User: The target is a DUF5666 domain-containing protein from Bacteroidota.

Target sequence: MSSPVSNRLQYDGHEKRIFQINASMSVRGNNTGSFFAFFIVKNGNSASSLDETATLMRINTTADITPVSITGTVSLNPGDFIEIWGQRVSGSGTTNLSIFSLNMSIN

Starting nanobody, numbered sequentially: DVQLVESGGGVVQPGGSLRLSCVASGYSLSFLLIGWYRQAPGKEREKVAHIRLLGTIEYADSAKGRFTISRDESKNTVYLQMNSLRPEDTAAYYCRALNLETKVDYWGQGTLVTVSS

Modelled complex:
């Protein structure tokens, strides 16, 4: 099962708006050969994933720290929040990810 | 490039069943998000069922309880099992794939389903 990877960013405005999302992070995995997708999820709801924001990363070594960038647009209502989620899309076994230098903004 | 080939369409009486297949080639299903759309004569193309990231499955209201989307990784194939078919299900059915690596959408050429007595 996939799990949330990042901090939550909440929109506290008064009306629905469209935002440009920019996120960056550095990632290291504990085994090799798996492919991961990282993407934006709205309101912690798996049915609200922004699949078009998905960025694929293959874990080639367990020593390297690999940069990942996620960009896209999202429509947010007041009180909506976004998170970065990660999912293994190819490969097997148990995989743990270490996340470094996470930054996320909307504008 | 990804190629999508649909099959399994045909003519069936109301209440009948059909299983549609969408065979993908050129890419593993692991990197594709695949769904089914349909277009009835004179109508706009509409989503029927699709598999999202995280394994979430979404059905159109008209399909819930009657249609089931599934996948078989070993055959690189996505299925749409259609039960309790009604005349309003008559349409061309299309498979659509979003390639997670390239973000390009791919469409099959469609398979015709006709529900009539």
């Amino acid at each position: 099962m996939s799990s949330p990877v990042s901090n939550r960013l909440q929109y506290d405005g008064h009306e629905k708006r469209i935002f440009q999302i920019n996120a960056s992070m550095s990632v290291r995995g504990n085994n090799t050969g798996s492919f991961f997708a990282f993407f934006i999820v709205k309101n912690g709801n798996s049915a609200s994933s922004l699949d078009e924001t998905a960025t694929l990363m293959r874990i080639n070594t367990t020593a390297d720290i690999t940069p990942v960038s996620i960009t896209g647009t999202v429509s947010l209502n007041p009180g909506d929040f976004i998170e970065i989620w990660g999912q293994r899309v190819s490969g097997s076994g148990t995989t743990n990810l270490s996340i470094f230098s996470l930054n996320m903004s909307i504008n | 490039d990804v190629q999508l080939v649909e099959s399994g369409g045909g003519v069936v009486q109301p209440g009948g069943s059909l299983r549609l297949s969408c065979v993908a080639s050129g890419y593993s299903l692991s990197f594709l998000l695949i769904g089914w759309y349909r277009q009835a004569p004179g109508k706009e193309r509409e989503k029927v069922a699709h598999i999202r990231l995280l394994g979430t499955i979404e059905y159109a209201d008209s399909a819930k309880g009657r249609f089931t989307i599934s996948r078989d990784e070993s055959k690189n194939t996505v299925y749409l099992q259609m039960n309790s078919l009604r005349p309003e299900d008559t349409a061309a059915y299309y498979c659509r794939a979003l390639n997670l690596e390239t973000k390009v959408d791919y469409w099959g050429q469609g398979t015709l389903v006709t529900v009539s007595s």

Advisor: All structures and outcomes here are model predictions, untested by experiment.

User: The first trial is S30D/L98Y. The binder's Ser30, in CDR1, rests against target Ser90, and Leu98, in CDR3, grazes target Asp51. Is this variant a poorer binder than the start?

Advisor: No, it is predicted to bind better and becomes the current lead. Asp30 adds a hydrogen bond to target Ser90, while Tyr98 brushes target Asp51 and Glu52. A carboxylate suits a serine hydroxyl, but either replacement could be responsible.

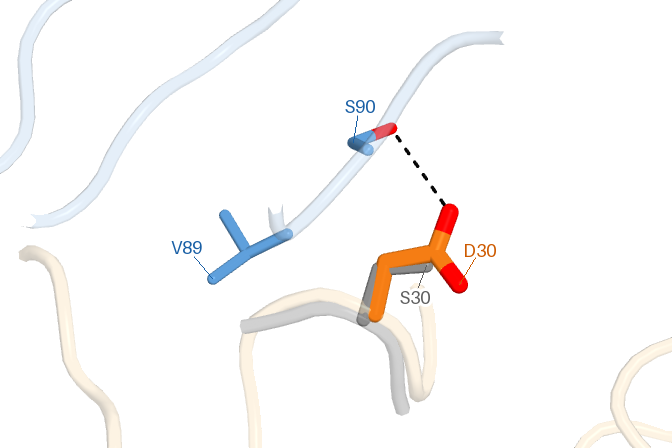
S30D near target Val89 and Ser90, with the old side chain gray, the new one orange and target residues blue. The close-ups each come from a single predicted structure, whose polar contacts are dashed; only those that persist from model to model count as bonds in the text.

User: In CDR2, Arg52 hydrogen-bonds to target Ser49 and pairs with Asp51, while Thr56 bonds to target Ser46's backbone and touches Ala47. CDR3's Lys103 bonds to target Ala54's backbone. Evaluate R52I/T56Q/K103N: better, worse or equivalent?

Advisor: Far worse, as modelled, with no reliable pose. Isoleucine offers neither arginine's charge nor its side-chain hydrogen bonds, a plausible but unisolated cause.

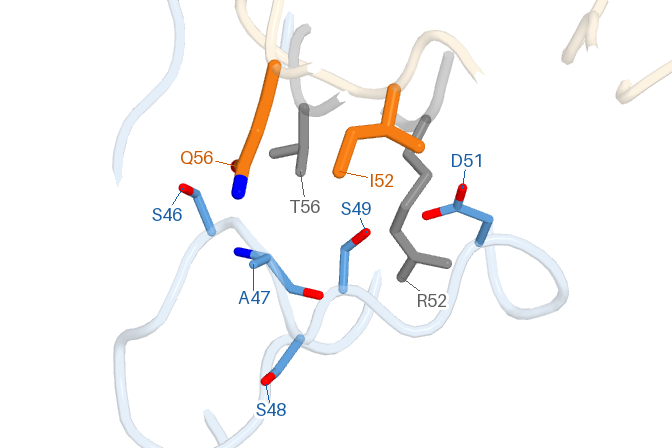
R52I/T56Q, laid onto the earlier pose, near target Ser46, Ala47, Ser49 and Asp51.

User: Rate R52I/L100F/K103S. Besides Arg52 and Lys103, it replaces Leu100, which skims target Asp51, Ala54 and Val89.

Advisor: Very harmful, most likely; the complex cannot be confidently placed. Both R52I variants also lose Lys103, so either positive side chain may matter.

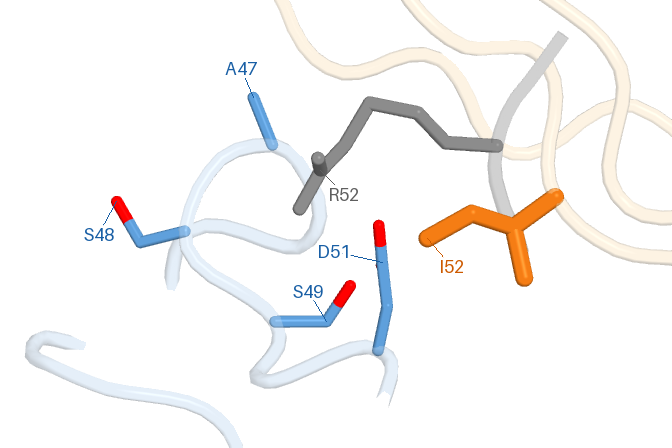
R52I near target Ser49 and Asp51.

User: CDR2's Leu53 lies against target Phe39 and Asp51, and its backbone bonds to Asp51. Would L53N be worth keeping?

Advisor: No, predicted binding declines sharply, and no dependable pose emerges. Asparagine is about leucine's size but polar, which probably suits the target's phenyl ring poorly.

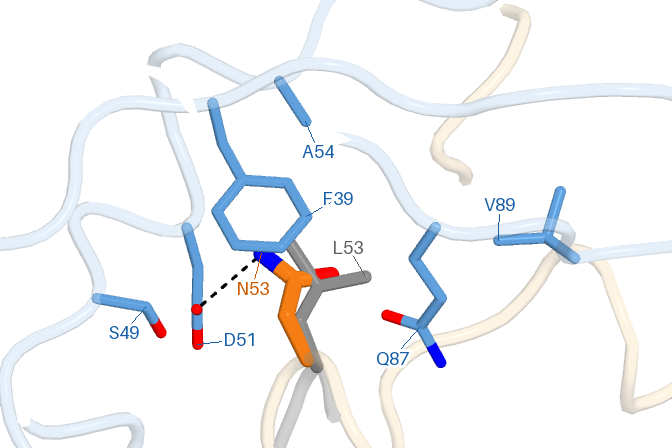
L53N near target Phe39 and Asp51.

User: Phe31 contacts target Phe35, Leu56, Val89 and Ser90. Leu54 contacts target Phe39, Ser46, Trp85 and Gln87, with a backbone bond to Gln87. Does F31I/R52K/L54F, which also replaces Arg52, strengthen, weaken or preserve binding?

Advisor: It weakens it greatly, by this estimate, leaving the pose uncertain. Reshaping two hydrophobic contacts may spoil the fit, though the three effects cannot be separated.

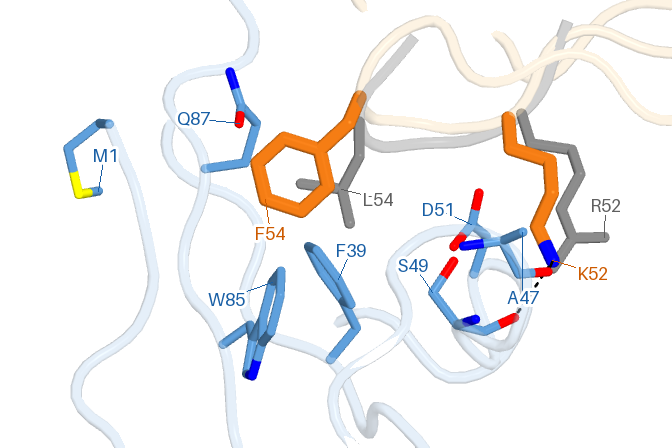
L54F and R52K near target Phe39, Asp51, Trp85 and Gln87.

User: Does L53V, shortening the leucine against target Phe39, hurt binding?

Advisor: Yes, badly, in the prediction. Val53 keeps leucine's contacts, but hydrogen bonds from Leu54 to target Gln87 and Thr56 to target Ser46 disappear, despite gains by Arg52 and Tyr98. Branching nearer the backbone may shift CDR2, so hydrophobicity alone seems insufficient.

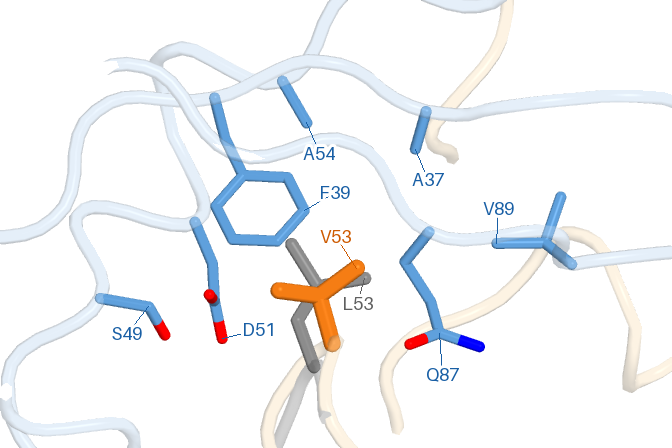
L53V near target Ala37, Phe39 and Asp51.

User: D30Y/L54Y replaces the aspartate bonded to target Ser90 and the leucine beside target Phe39 and Trp85. Is it a poorer binder than the current lead?

Advisor: Yes, much poorer, as computed. Tyr30 touches target Val89 and Ser90 without the hydrogen bond. Tyr54 keeps target Trp85 and Gln87 but loses Phe39 and Ser46, perhaps being too bulky. Either could contribute.

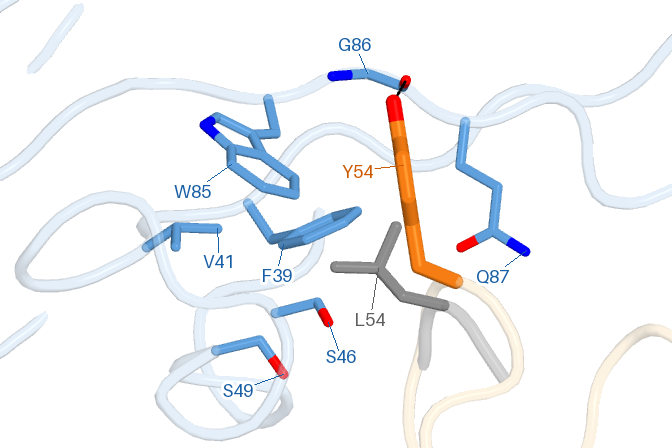
L54Y near target Phe39, Ser46, Trp85 and Gln87.

User: Evaluate F31S, removing the ring against target Phe35, Leu56 and Val89: better, worse or equivalent?

Advisor: Predicted to be far worse, without a trustworthy pose. Small, polar serine presumably leaves that hydrophobic patch uncovered.

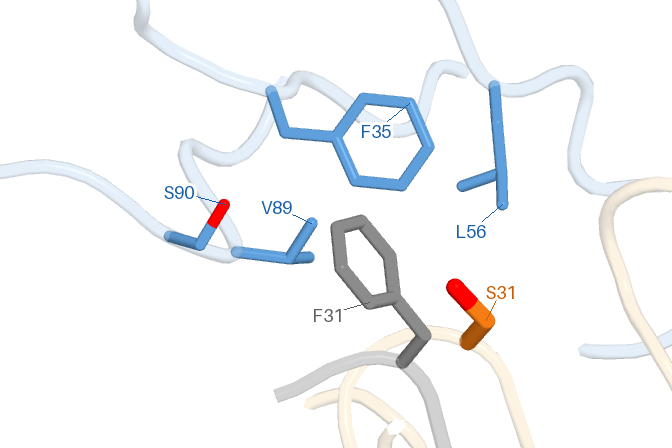
F31S near target Phe35, Leu56, Val89 and Ser90.

User: Rate R52K alone, replacing the arginine that engages target Ser49 and Asp51.

Advisor: Neutral, most likely, so it is not adopted. Lys52 retains the salt bridge and the bond to target Ser49's backbone, suggesting either positive residue serves. Elsewhere, Arg96 pairs with target Glu52, while Leu54 and Thr56 each lose a hydrogen bond. This points toward F31I or L54F in the earlier triple.

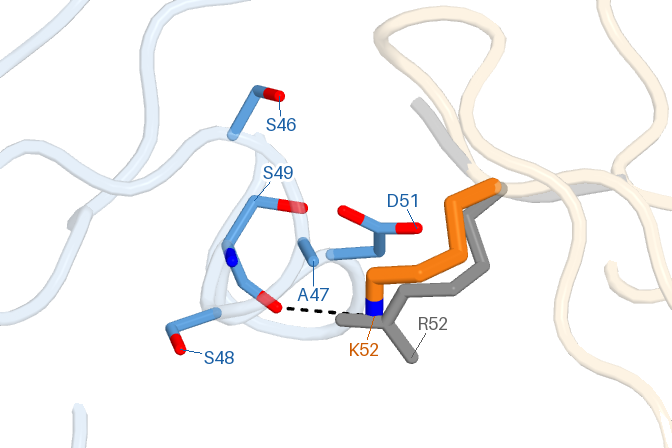
R52K near target Ala47, Ser49 and Asp51.

User: CDR3's Asp105 has no lasting target contact. Would D105Y be worth keeping?

Advisor: Yes, predicted binding improves, making this the current lead. Tyr105 lies against target Glu52 and hydrogen-bonds to it. Tyrosine probably helps through its reach and hydroxyl, and by removing a negative charge near an acidic helix.

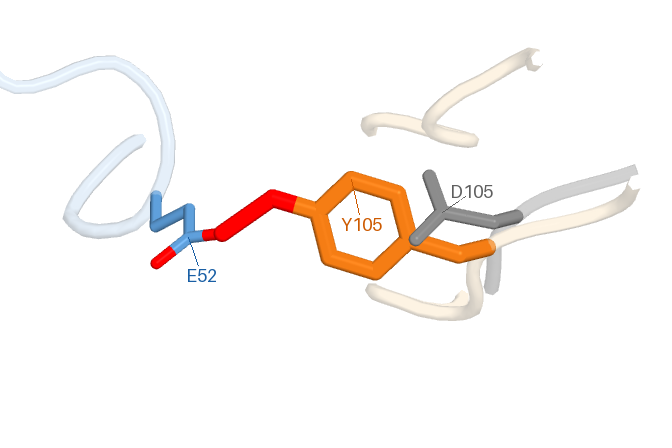
D105Y near target Glu52.

User: In the current lead, Ile34 makes no steady contact, Arg52 bonds to target Ser49, and Thr56 meets target Ser46 and Ala47. Does I34M/R52K/T56V strengthen, weaken or preserve binding?

Advisor: It strengthens it, by this estimate, and all three carry forward. Lys52 holds target Ser49 and forms a salt bridge with Asp51. Val56, shaped like threonine but nonpolar, trades a hydrogen bond for packing against target Ser46 and Ala47. Met34 stays off the interface. Since R52K alone was neutral, the gain may need the other replacements or the new background.

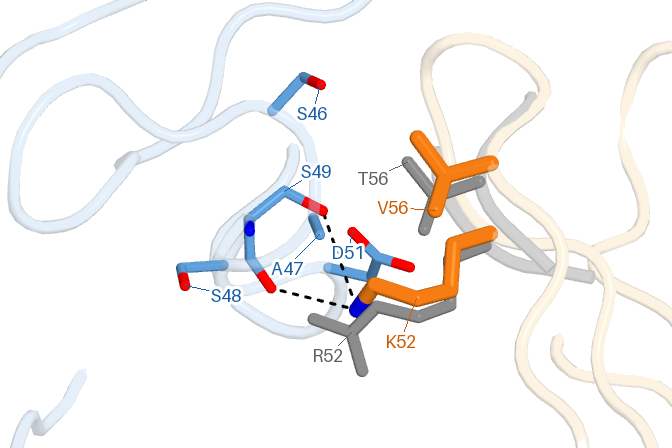
R52K/T56V near target Ser46, Ala47, Ser49 and Asp51.

User: Asp30 bonds to target Ser90, Leu53 covers target Phe39, and Tyr105 bonds to target Glu52. Does D30R/L53G/Y105F hurt binding?

Advisor: Yes, the predicted loss is large. Arg30 only grazes target Val89 and Ser90, Gly53 keeps just its backbone bond, and Phe105, lacking the hydroxyl, loses target Glu52. Each loss could contribute.

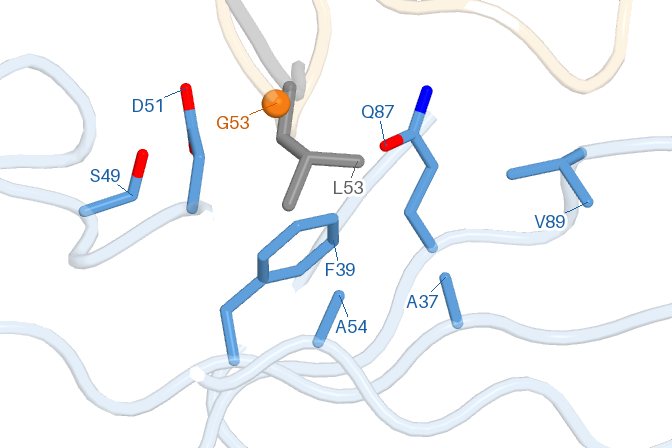
L53G near target Phe39 and Asp51.

User: Phe31 now touches target Phe35, Leu56 and Ser90, and Leu54 still sits by target Phe39 and Trp85. Is F31Y/L54M a poorer binder?

Advisor: Yes, poorer in the model. Met54 keeps leucine's contacts. Tyr31 gains target Val89 and a hydrogen bond to Ser90 but loses Leu56, while the binder's Asp30 lets go of target Ser90. The new hydroxyl may compete with Asp30, though methionine could also cost something.

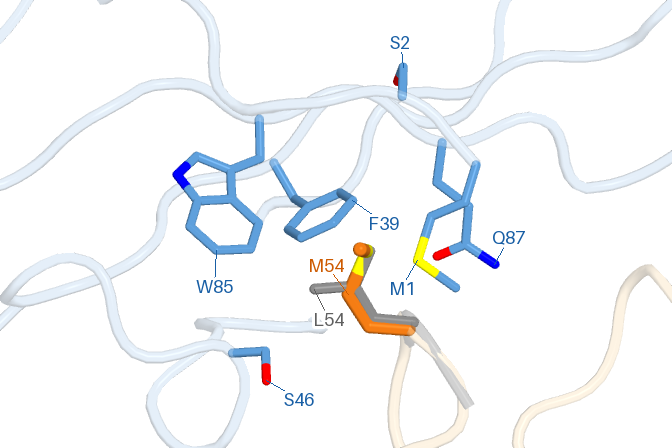
L54M near target Phe39, Ser46, Trp85 and Gln87.

User: Evaluate D30Y/L53S, replacing the partners of target Ser90 and Phe39: better, worse or equivalent?

Advisor: Far worse by prediction, with no convincing pose. Serine is probably too small and polar for target Phe39, though Tyr30 may share the blame.

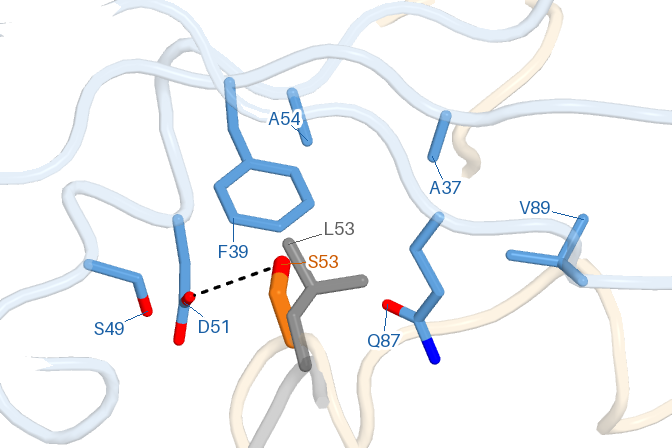
L53S near target Phe39 and Asp51.

User: CDR3's Glu101 leans on target Leu56. Rate E101D.

Advisor: Neutral, most likely, so Glu101 stays. Asp101 still reaches target Leu56, and Phe31 picks up target Val89. This contact apparently tolerates a shorter side chain.

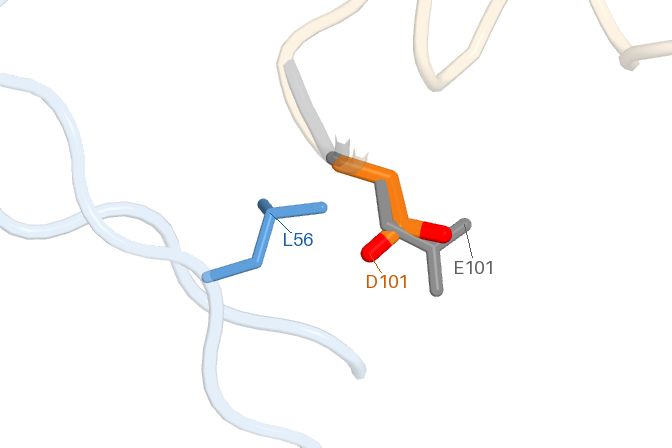
E101D near target Leu56.

User: Leu33 touches target Asp51, Leu53 touches target Phe39 and Asp51, and Glu101 touches target Leu56. Would L33P/L53D/E101K be worth keeping?

Advisor: No, computed binding falls steeply and the pose is unresolved. Asp53 would put a negative charge beside target Asp51, and proline may distort CDR1, but no replacement is isolated.

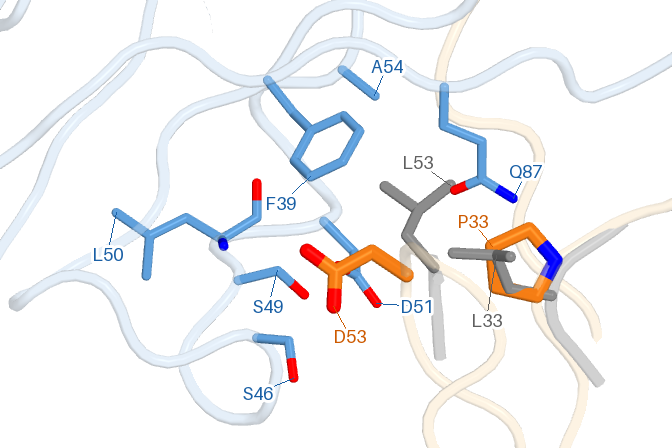
L53D and L33P, laid onto the earlier pose, near target Phe39 and Asp51.

User: Does L53Q, again replacing the leucine against target Phe39 and Asp51, strengthen, weaken or preserve binding?

Advisor: It weakens it, by this estimate. Gln53 still touches both but loses the backbone bond to target Asp51, and Lys52 loses one bond to target Ser49. Its length may preserve packing while its polar tip unsettles the loop.

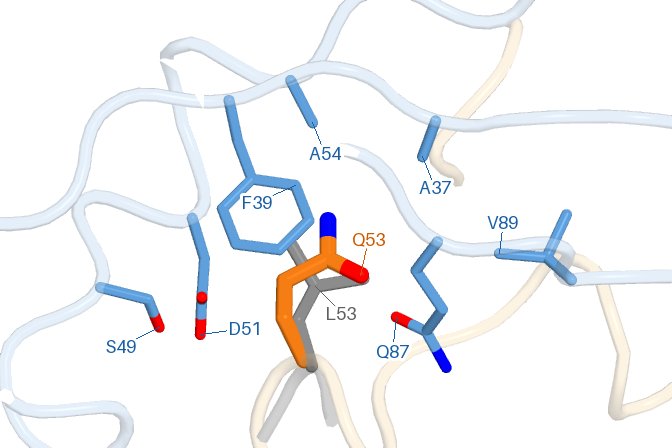
L53Q near target Phe39 and Asp51.

User: Which design is best overall, and what does this target want?

Advisor: The best carries S30D/I34M/R52K/T56V/L98Y/D105Y. It is predicted to bind far better than the start, with a confidently modelled interface.

Final sequence: DVQLVESGGGVVQPGGSLRLSCVASGYSLDFLLMGWYRQAPGKEREKVAHIKLLGVIEYADSAKGRFTISRDESKNTVYLQMNSLRPEDTAAYYCRAYNLETKVYYWGQGTLVTVSS

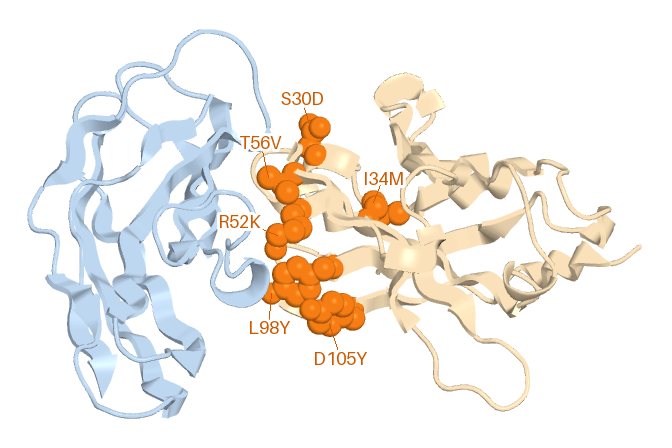
The final complex, with the target pale blue, the binder pale orange and side chains differing from the start as orange spheres.

The predictions favor a hydrophobic center: binder Leu53 against target Phe39, Leu54 against target Phe39 and Trp85, and Phe31 against target Phe35 and Leu56. The evidence is firmest for Leu53 and Phe31, where single replacements lower predicted binding.

Around that center, they favor lysine or arginine at binder position 52 for target Ser49 and Asp51, and tyrosine at 105 for target Glu52. Asp30, Val56 and Tyr98 have support only in combinations, and position 101 accepts either acidic residue.

They argue against polar or shorter side chains at 53 and serine at 31. Less certainly, they discourage aromatics at 54, bulky residues at 30, and losing the positive charges at 52 and 103.